Side-chain swaps in a minibinder against a PIN family toxin

The target is a putative PIN family toxin component of a toxin-antitoxin system from an Acidobacteriota bacterium. Its site is mostly helical, with aromatic and aliphatic side chains lying among charged ones.

Target sequence: MRRVTFDTNVFISALNFGGNPKRLLDMAVAREVEVAISDPIIAEIERVLRVKFKWQADEVADTLKLISSFTQRVEPKQTLDVVKSDPDDNRIVECAVESGSEAIVTHDKDLLRMKEYQGIRVVKVLDFLREGPERGR

Starting minibinder, 74 residues: MSEFLRRFYRRLSEGFRAYQRRVAARGIPPVPIPDPERPSDEFLASPEFERYLDRRNAYRREVLRELREEEEAA

The two are predicted to dock like this:
Amino acid sequence: MRRVTFDTNVFISALNFGGNPKRLLDMAVAREVEVAISDPIIAEIERVLRVKFKWQADEVADTLKLISSFTQRVEPKQTLDVVKSDPDDNRIVECAVESGSEAIVTHDKDLLRMKEYQGIRVVKVLDFLREGPERGR
Amino acid sequence: MSEFLRRFYRRLSEGFRAYQRRVAARGIPPVPIPDPERPSDEFLASPEFERYLDRRNAYRREVLRELREEEEAA
């Protein structure tokens, strides 16, 4: 089973808009892909849902319980500064490094410009979906 | 994961288009669904996003109400 890290906005788009981010999150819920997550990413999901999308506190709490049920929580030990333009992007890279993720799935231009970091590929949602999950391989 | 959370997640995304059709039947035009991979900063700051957000949040509250009623009846 492949291990990946999602940019925060993959979760946000799946929950609020649907589309290919929703298809990808469905794969994670079905355990067809293993998604690593960290406390900074969880905190950013909470904040964006509450502040930008006006979700109520009980809705956010339930959604975070849902996310926790199908993700693997890691505690990054390294503090990285590989993306200068947005500190939150560094939290994504830190999670991917700590978890041994094969890829970061994102639409953030600064992350995508890296193409990879330490063998971890940086790919868009649709590109990842087109690779397909590797089952039994 | 509880059965409630699974049903919430499923209905939240799968029923929105049908919800908009029901609302449209009452004379309220549907709100376009933005590109979920590329919502621009300009869209997120726009009156169109505010309309989308209001419609989406109304649907979300309806889903929660329905699911809670189903639990009470069980």

All structures and binding changes described here are computed predictions, not laboratory measurements. The binder meets the target through helix 1, helix 3 and a proline-rich loop. Each variant makes one or more swaps in the incumbent, the best binder so far.

1. R60→E reverses a charge in binder helix 3, where the arginine lies against target W55 and forms a salt bridge with target E59. Following the swap, the complex is predicted to be far less stable, and the starting design remains the incumbent. The variant cannot be placed reliably on the target. A likely cause is that attraction to target E59 becomes repulsion.

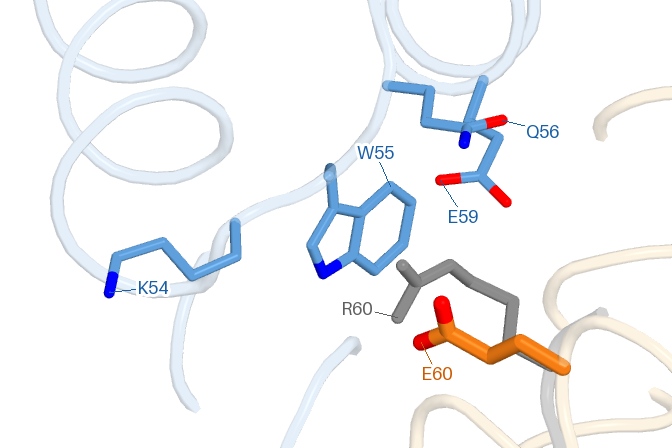
R60→E laid onto the earlier pose, with the old side chain gray, the new one orange and target K54, W55, Q56 and E59 blue. Throughout, dashed lines are the polar contacts of just the one model drawn; only those that persist from model to model count as bonds in the text.

2. R38→D reverses a charge in the binder loop, where the arginine only grazes target H107. Once it is introduced, the predicted interaction strengthens greatly, and this variant becomes the incumbent. The aspartate also only grazes H107, so the contacts do not explain the gain. A shorter, acidic side chain may better suit the loop's shape or electrostatic surroundings.

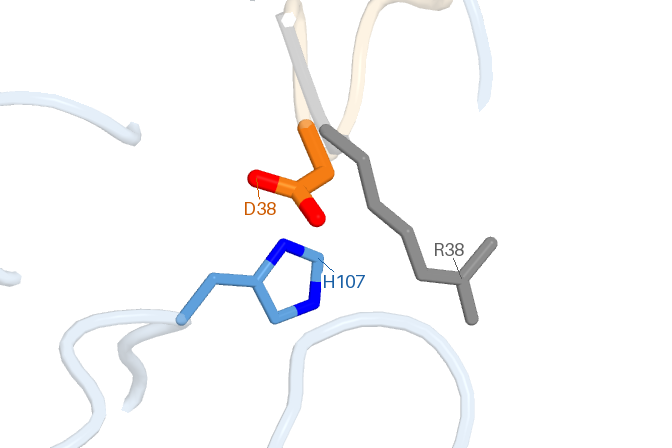
R38→D beside target H107.

3. Y52→F removes the hydroxyl from a helix 3 tyrosine that hydrogen-bonds to the backbone of target N16 and rests on target F17. Per the model, this probably lowers affinity sharply, and the swap is dropped. The ring still meets F17, but the hydrogen bond is gone, suggesting that the hydroxyl is an important anchor.

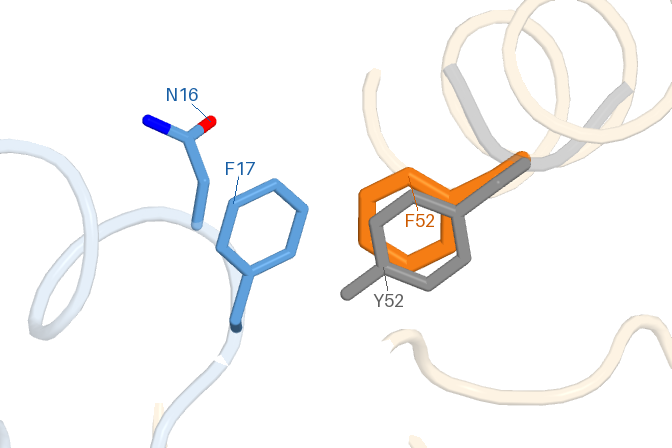
Y52→F beside target N16 and F17.

4. V23→R in helix 1, I28→E in the loop and R56→G in helix 3 come together. Of the old residues, only R56 has a steady target contact, a hydrogen bond to the N16 backbone. For this variant, predicted binding strength shrinks greatly, and the incumbent stays. None of the new residues holds the target, the binder shifts, and its P34 and P36 leave target F17. Glycine may both remove an anchor and loosen the helix, but its share of the loss is not isolated.

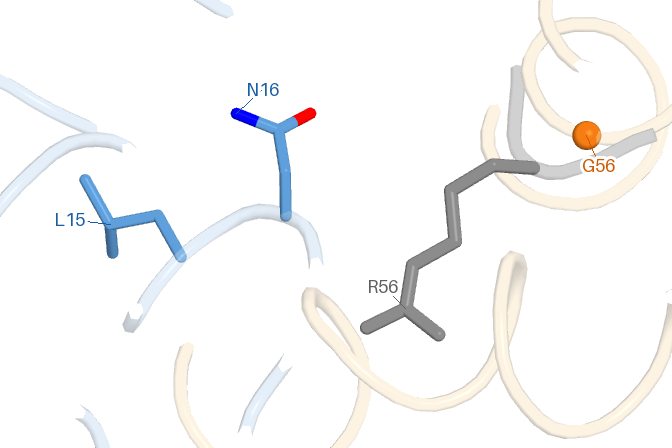
R56→G beside target L15 and N16.

5. L5→W enlarges a helix 1 leucine that sits against target D62 and K65. Following the swap, the modelled complex is much less stable, so leucine is retained. The tryptophan touches only D62, and binder Y9 loses target K22 and V29. The bulky ring plausibly disturbs the seating of helix 1.

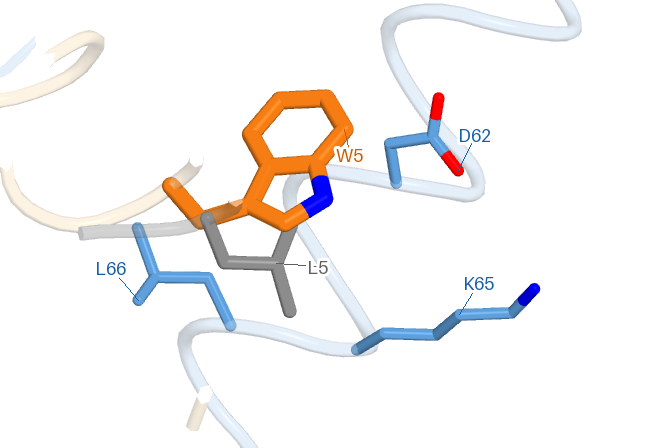
L5→W beside target D62, K65 and L66.

6. F4→N replaces a helix 1 phenylalanine that lightly brushes target D62. Once it is introduced, the computed interaction weakens greatly, and the incumbent is unchanged. The asparagine has no lasting target contact, and binder Y9 again loses target K22 and V29. The ring may support the binder's own fold, or asparagine, a poor helix former, may fray this end.

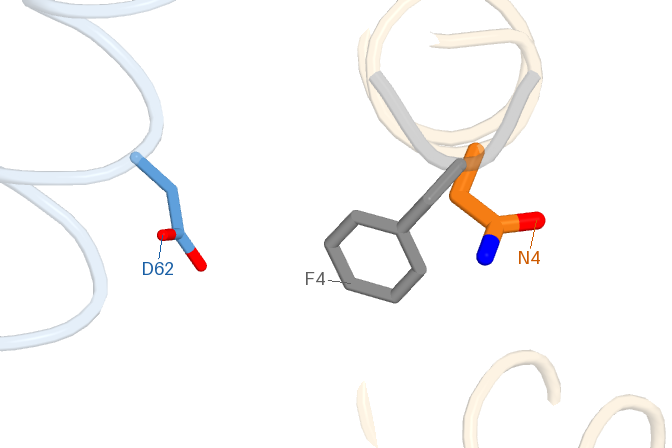
F4→N beside target D62.

7. L12→F puts an aromatic ring in helix 1, where leucine rests on target W55. The model indicates that this probably lowers affinity a great deal, and the swap is discarded. Despite its size, the phenylalanine makes no steady contact with the target. The space beside W55 may not accommodate a rigid ring.

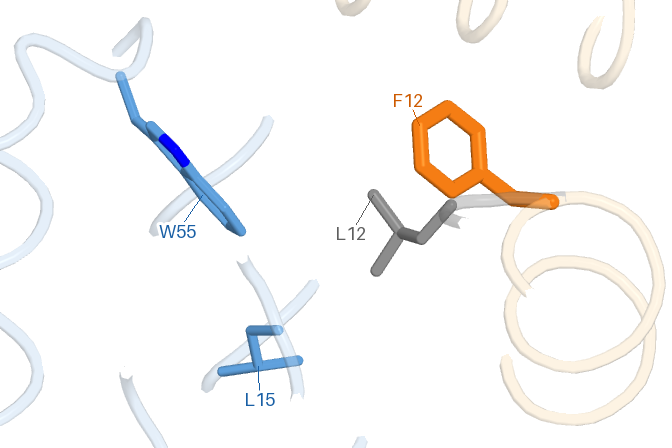
L12→F beside target L15 and W55.

8. L5→I in helix 1 is combined with R56→F and L64→I in helix 3. The old residues meet target D62 and K65, the N16 backbone, and E59, respectively. For this variant, predicted binding strength shrinks, and the incumbent stays. Binder I5 lies on target K65 and L66, and I64 keeps target E59. Binder F56 touches target N16 without the hydrogen bond. That missing bond is a plausible cost, though the swaps cannot be judged separately.

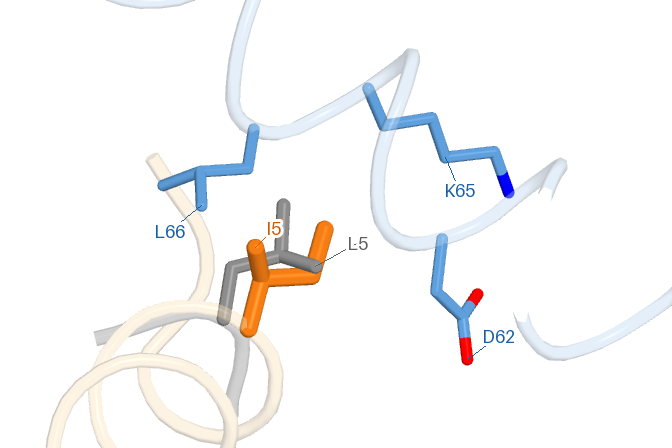
L5→I beside target D62, K65 and L66.

9. F8→W enlarges a helix 1 ring that only skims target E59, D62 and T63. Following the swap, the complex is predicted to be about equally stable, and the incumbent keeps its place. The tryptophan presses against target E59 and D62 and hydrogen-bonds to T63, while binder L64 loses target E59. These changes may roughly cancel.

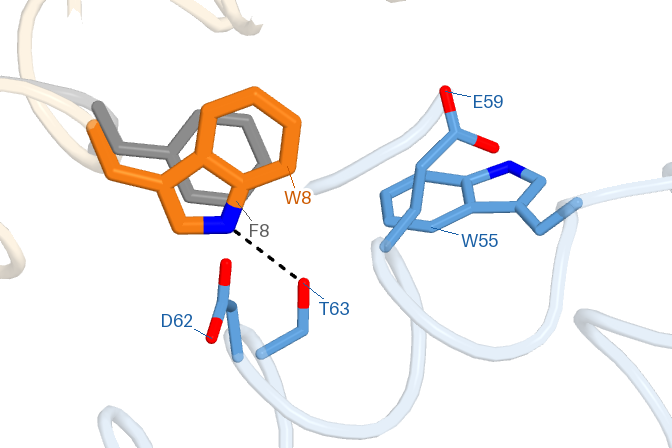
F8→W beside target W55, E59, D62 and T63.

10. L53→P replaces a helix 3 leucine that leans on target F53. Once it is introduced, the modelled interaction weakens sharply, and the swap is dropped. The proline touches target F53 and K54, but binder R56 turns from the target's N16 backbone toward W55 and E59. Binder Y9 also loses its hydrogen bond to target D26. Proline lacks a backbone NH and probably distorts the helix, with effects across the interface.

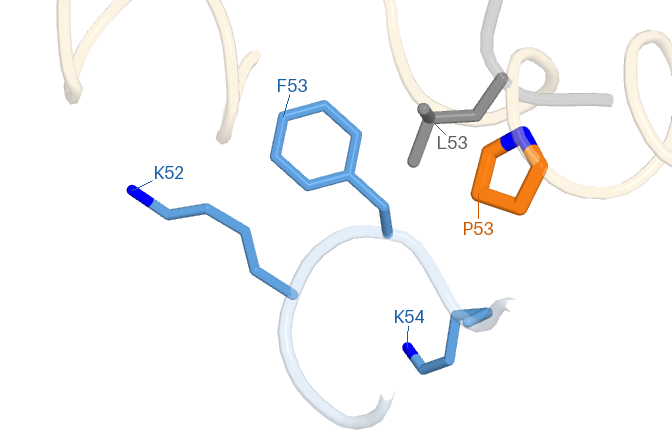
L53→P beside target K52, F53 and K54.

11. R60→S puts a small, neutral residue in place of the helix 3 arginine that engages target W55 and E59. Per the model, affinity probably falls steeply, so arginine stays. The binder shifts, leaving the serine in glancing contact with target R31, and binder P34 and F49 lose target F17. Since serine adds no repelling charge, the arginine's own contacts appear to help set the binder's position.

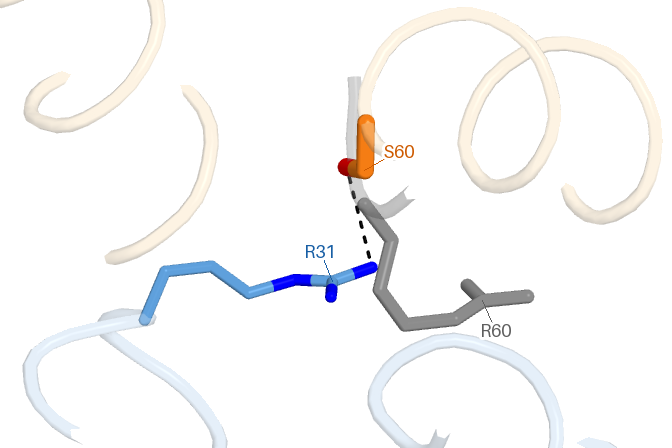
R60→S near target R31, with the earlier binder laid onto the variant's pose.

12. L12→I changes the branching of the helix 1 leucine on target W55. For this variant, predicted binding strength persists at about the same level, and the incumbent is kept. The isoleucine makes only light contact with target L15 and W55. An aliphatic side chain of the same size seems tolerable here, even with looser packing.

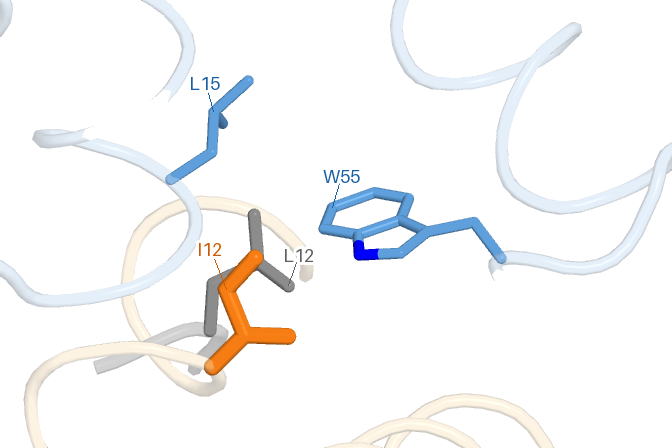
L12→I beside target L15 and W55.

13. L5→R in helix 1 accompanies R60→D and R68→N in helix 3. In the incumbent, L5 touches target D62 and K65, R60 engages target W55 and E59, and R68 forms salt bridges with target D58 and D62. Following these swaps, the predicted complex is far less stable, and none is kept. No dependable binding arrangement emerges. Removing two arginines and adding an acid opposite an acidic surface is a likely cause, although L5→R may contribute.

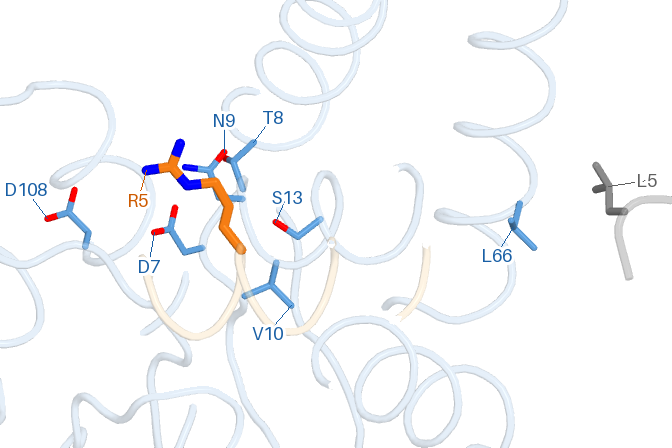
L5→R laid onto the earlier pose, with target D7, T8, N9, V10, S13, L66 and D108.

14. L12→V in helix 1, D38→E in the loop and R61→M in helix 3 are made together. Binder L12 rests on target W55, and D38 grazes target H107. Binder R61 touches target Q56 and forms salt bridges with D58 and E59. Once the swaps are introduced, the computed interaction weakens greatly, and the incumbent stays. The valine has no steady target contact, the glutamate lies against H107, and the methionine only brushes E59. Lost packing and lost salt bridges could both matter, and no single swap can be blamed.

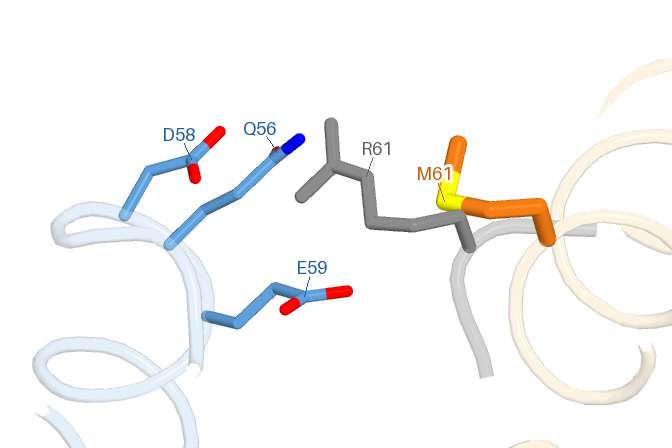
R61→M beside target Q56, D58 and E59.

15. Y52→I replaces the helix 3 tyrosine that links the target's N16 backbone and F17 ring. According to the model, this probably lowers affinity by a wide margin, and tyrosine is retained. The isoleucine keeps neither contact. Together with Y52→F, this suggests that the position needs both the reach of the ring and its hydroxyl.

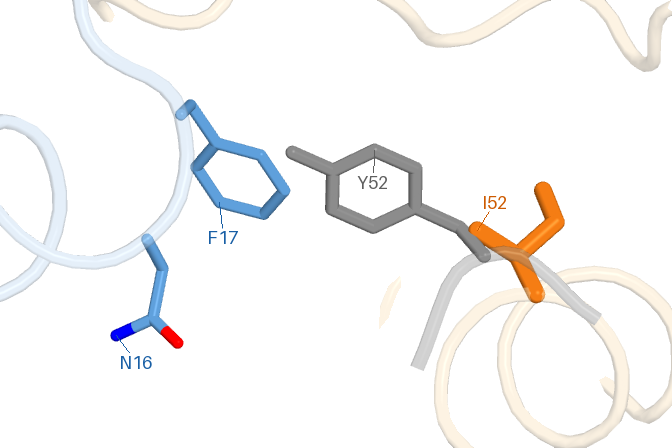
Y52→I beside target N16 and F17.

16. F8→W and S13→T in helix 1 are combined with A58→E in helix 3. Binder F8 skims target E59, D62 and T63, binder S13 touches target K22, and A58 has no steady target contact. For this variant, predicted binding strength grows, and it becomes the incumbent. The tryptophan meets target D62 and hydrogen-bonds to T63, the threonine reaches target L15 as well as K22, and the glutamate makes no lasting contact. Binder E14 gains target K22 as Y9 loses it, and binder R56 gives up its bond to target N16. Because F8→W alone changes little, the gain probably involves one or both of the other swaps, perhaps acting with it.

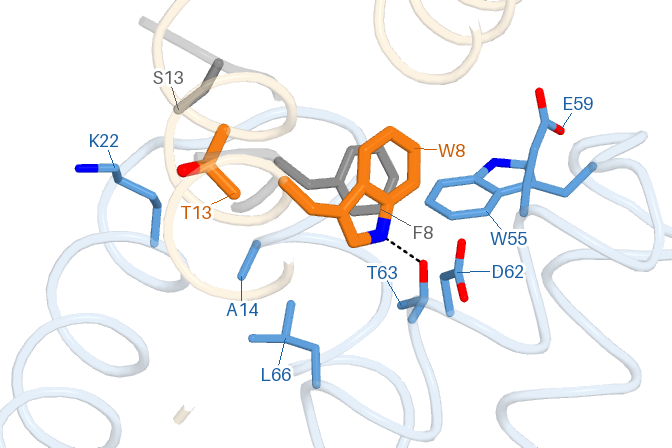
F8→W and S13→T with target A14, K22, W55, E59, D62, T63 and L66.

Variant 16 is the best design overall. It carries F8→W, S13→T, R38→D and A58→E, and is predicted to bind far more strongly than the start, with a confidently modelled interface.

Final sequence: MSEFLRRWYRRLTEGFRAYQRRVAARGIPPVPIPDPEDPSDEFLASPEFERYLDRRNEYRREVLRELREEEEAA

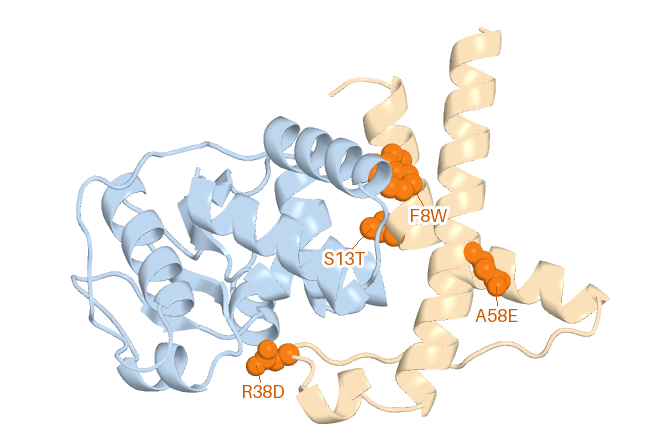
The final complex, with the target pale blue, the binder pale orange and the side chains that differ from the start as orange spheres.

The predictions favor a binder that faces the target's acidic D58, E59 and D62 with arginines on helix 3. The evidence is clearest for binder R60, which also covers target W55; R61 and R68 are changed only alongside other residues. Around target N16 and F17, the predictions favor tyrosine at binder position 52. In the final model, binder P34, P36, F43 and F49 also gather on F17, and binder R56 hydrogen-bonds to the backbone of target L15. At loop position 38, aspartate is strongly preferred to arginine, and in the final complex it touches target H107 and hydrogen-bonds to target N9.

On binder helix 1, the predictions favor phenylalanine at position 4, leucine at 5, and leucine or isoleucine at 12, while Y9 lies on target L25, V29 and L66. Binder W8 and T13, with E58 on helix 3, are favored as a set. The changes to avoid are acidic or small residues at binder position 60, loss of the hydroxyl at 52, bulky rings at 5 or 12, and poor helix formers such as asparagine at 4 or proline at 53.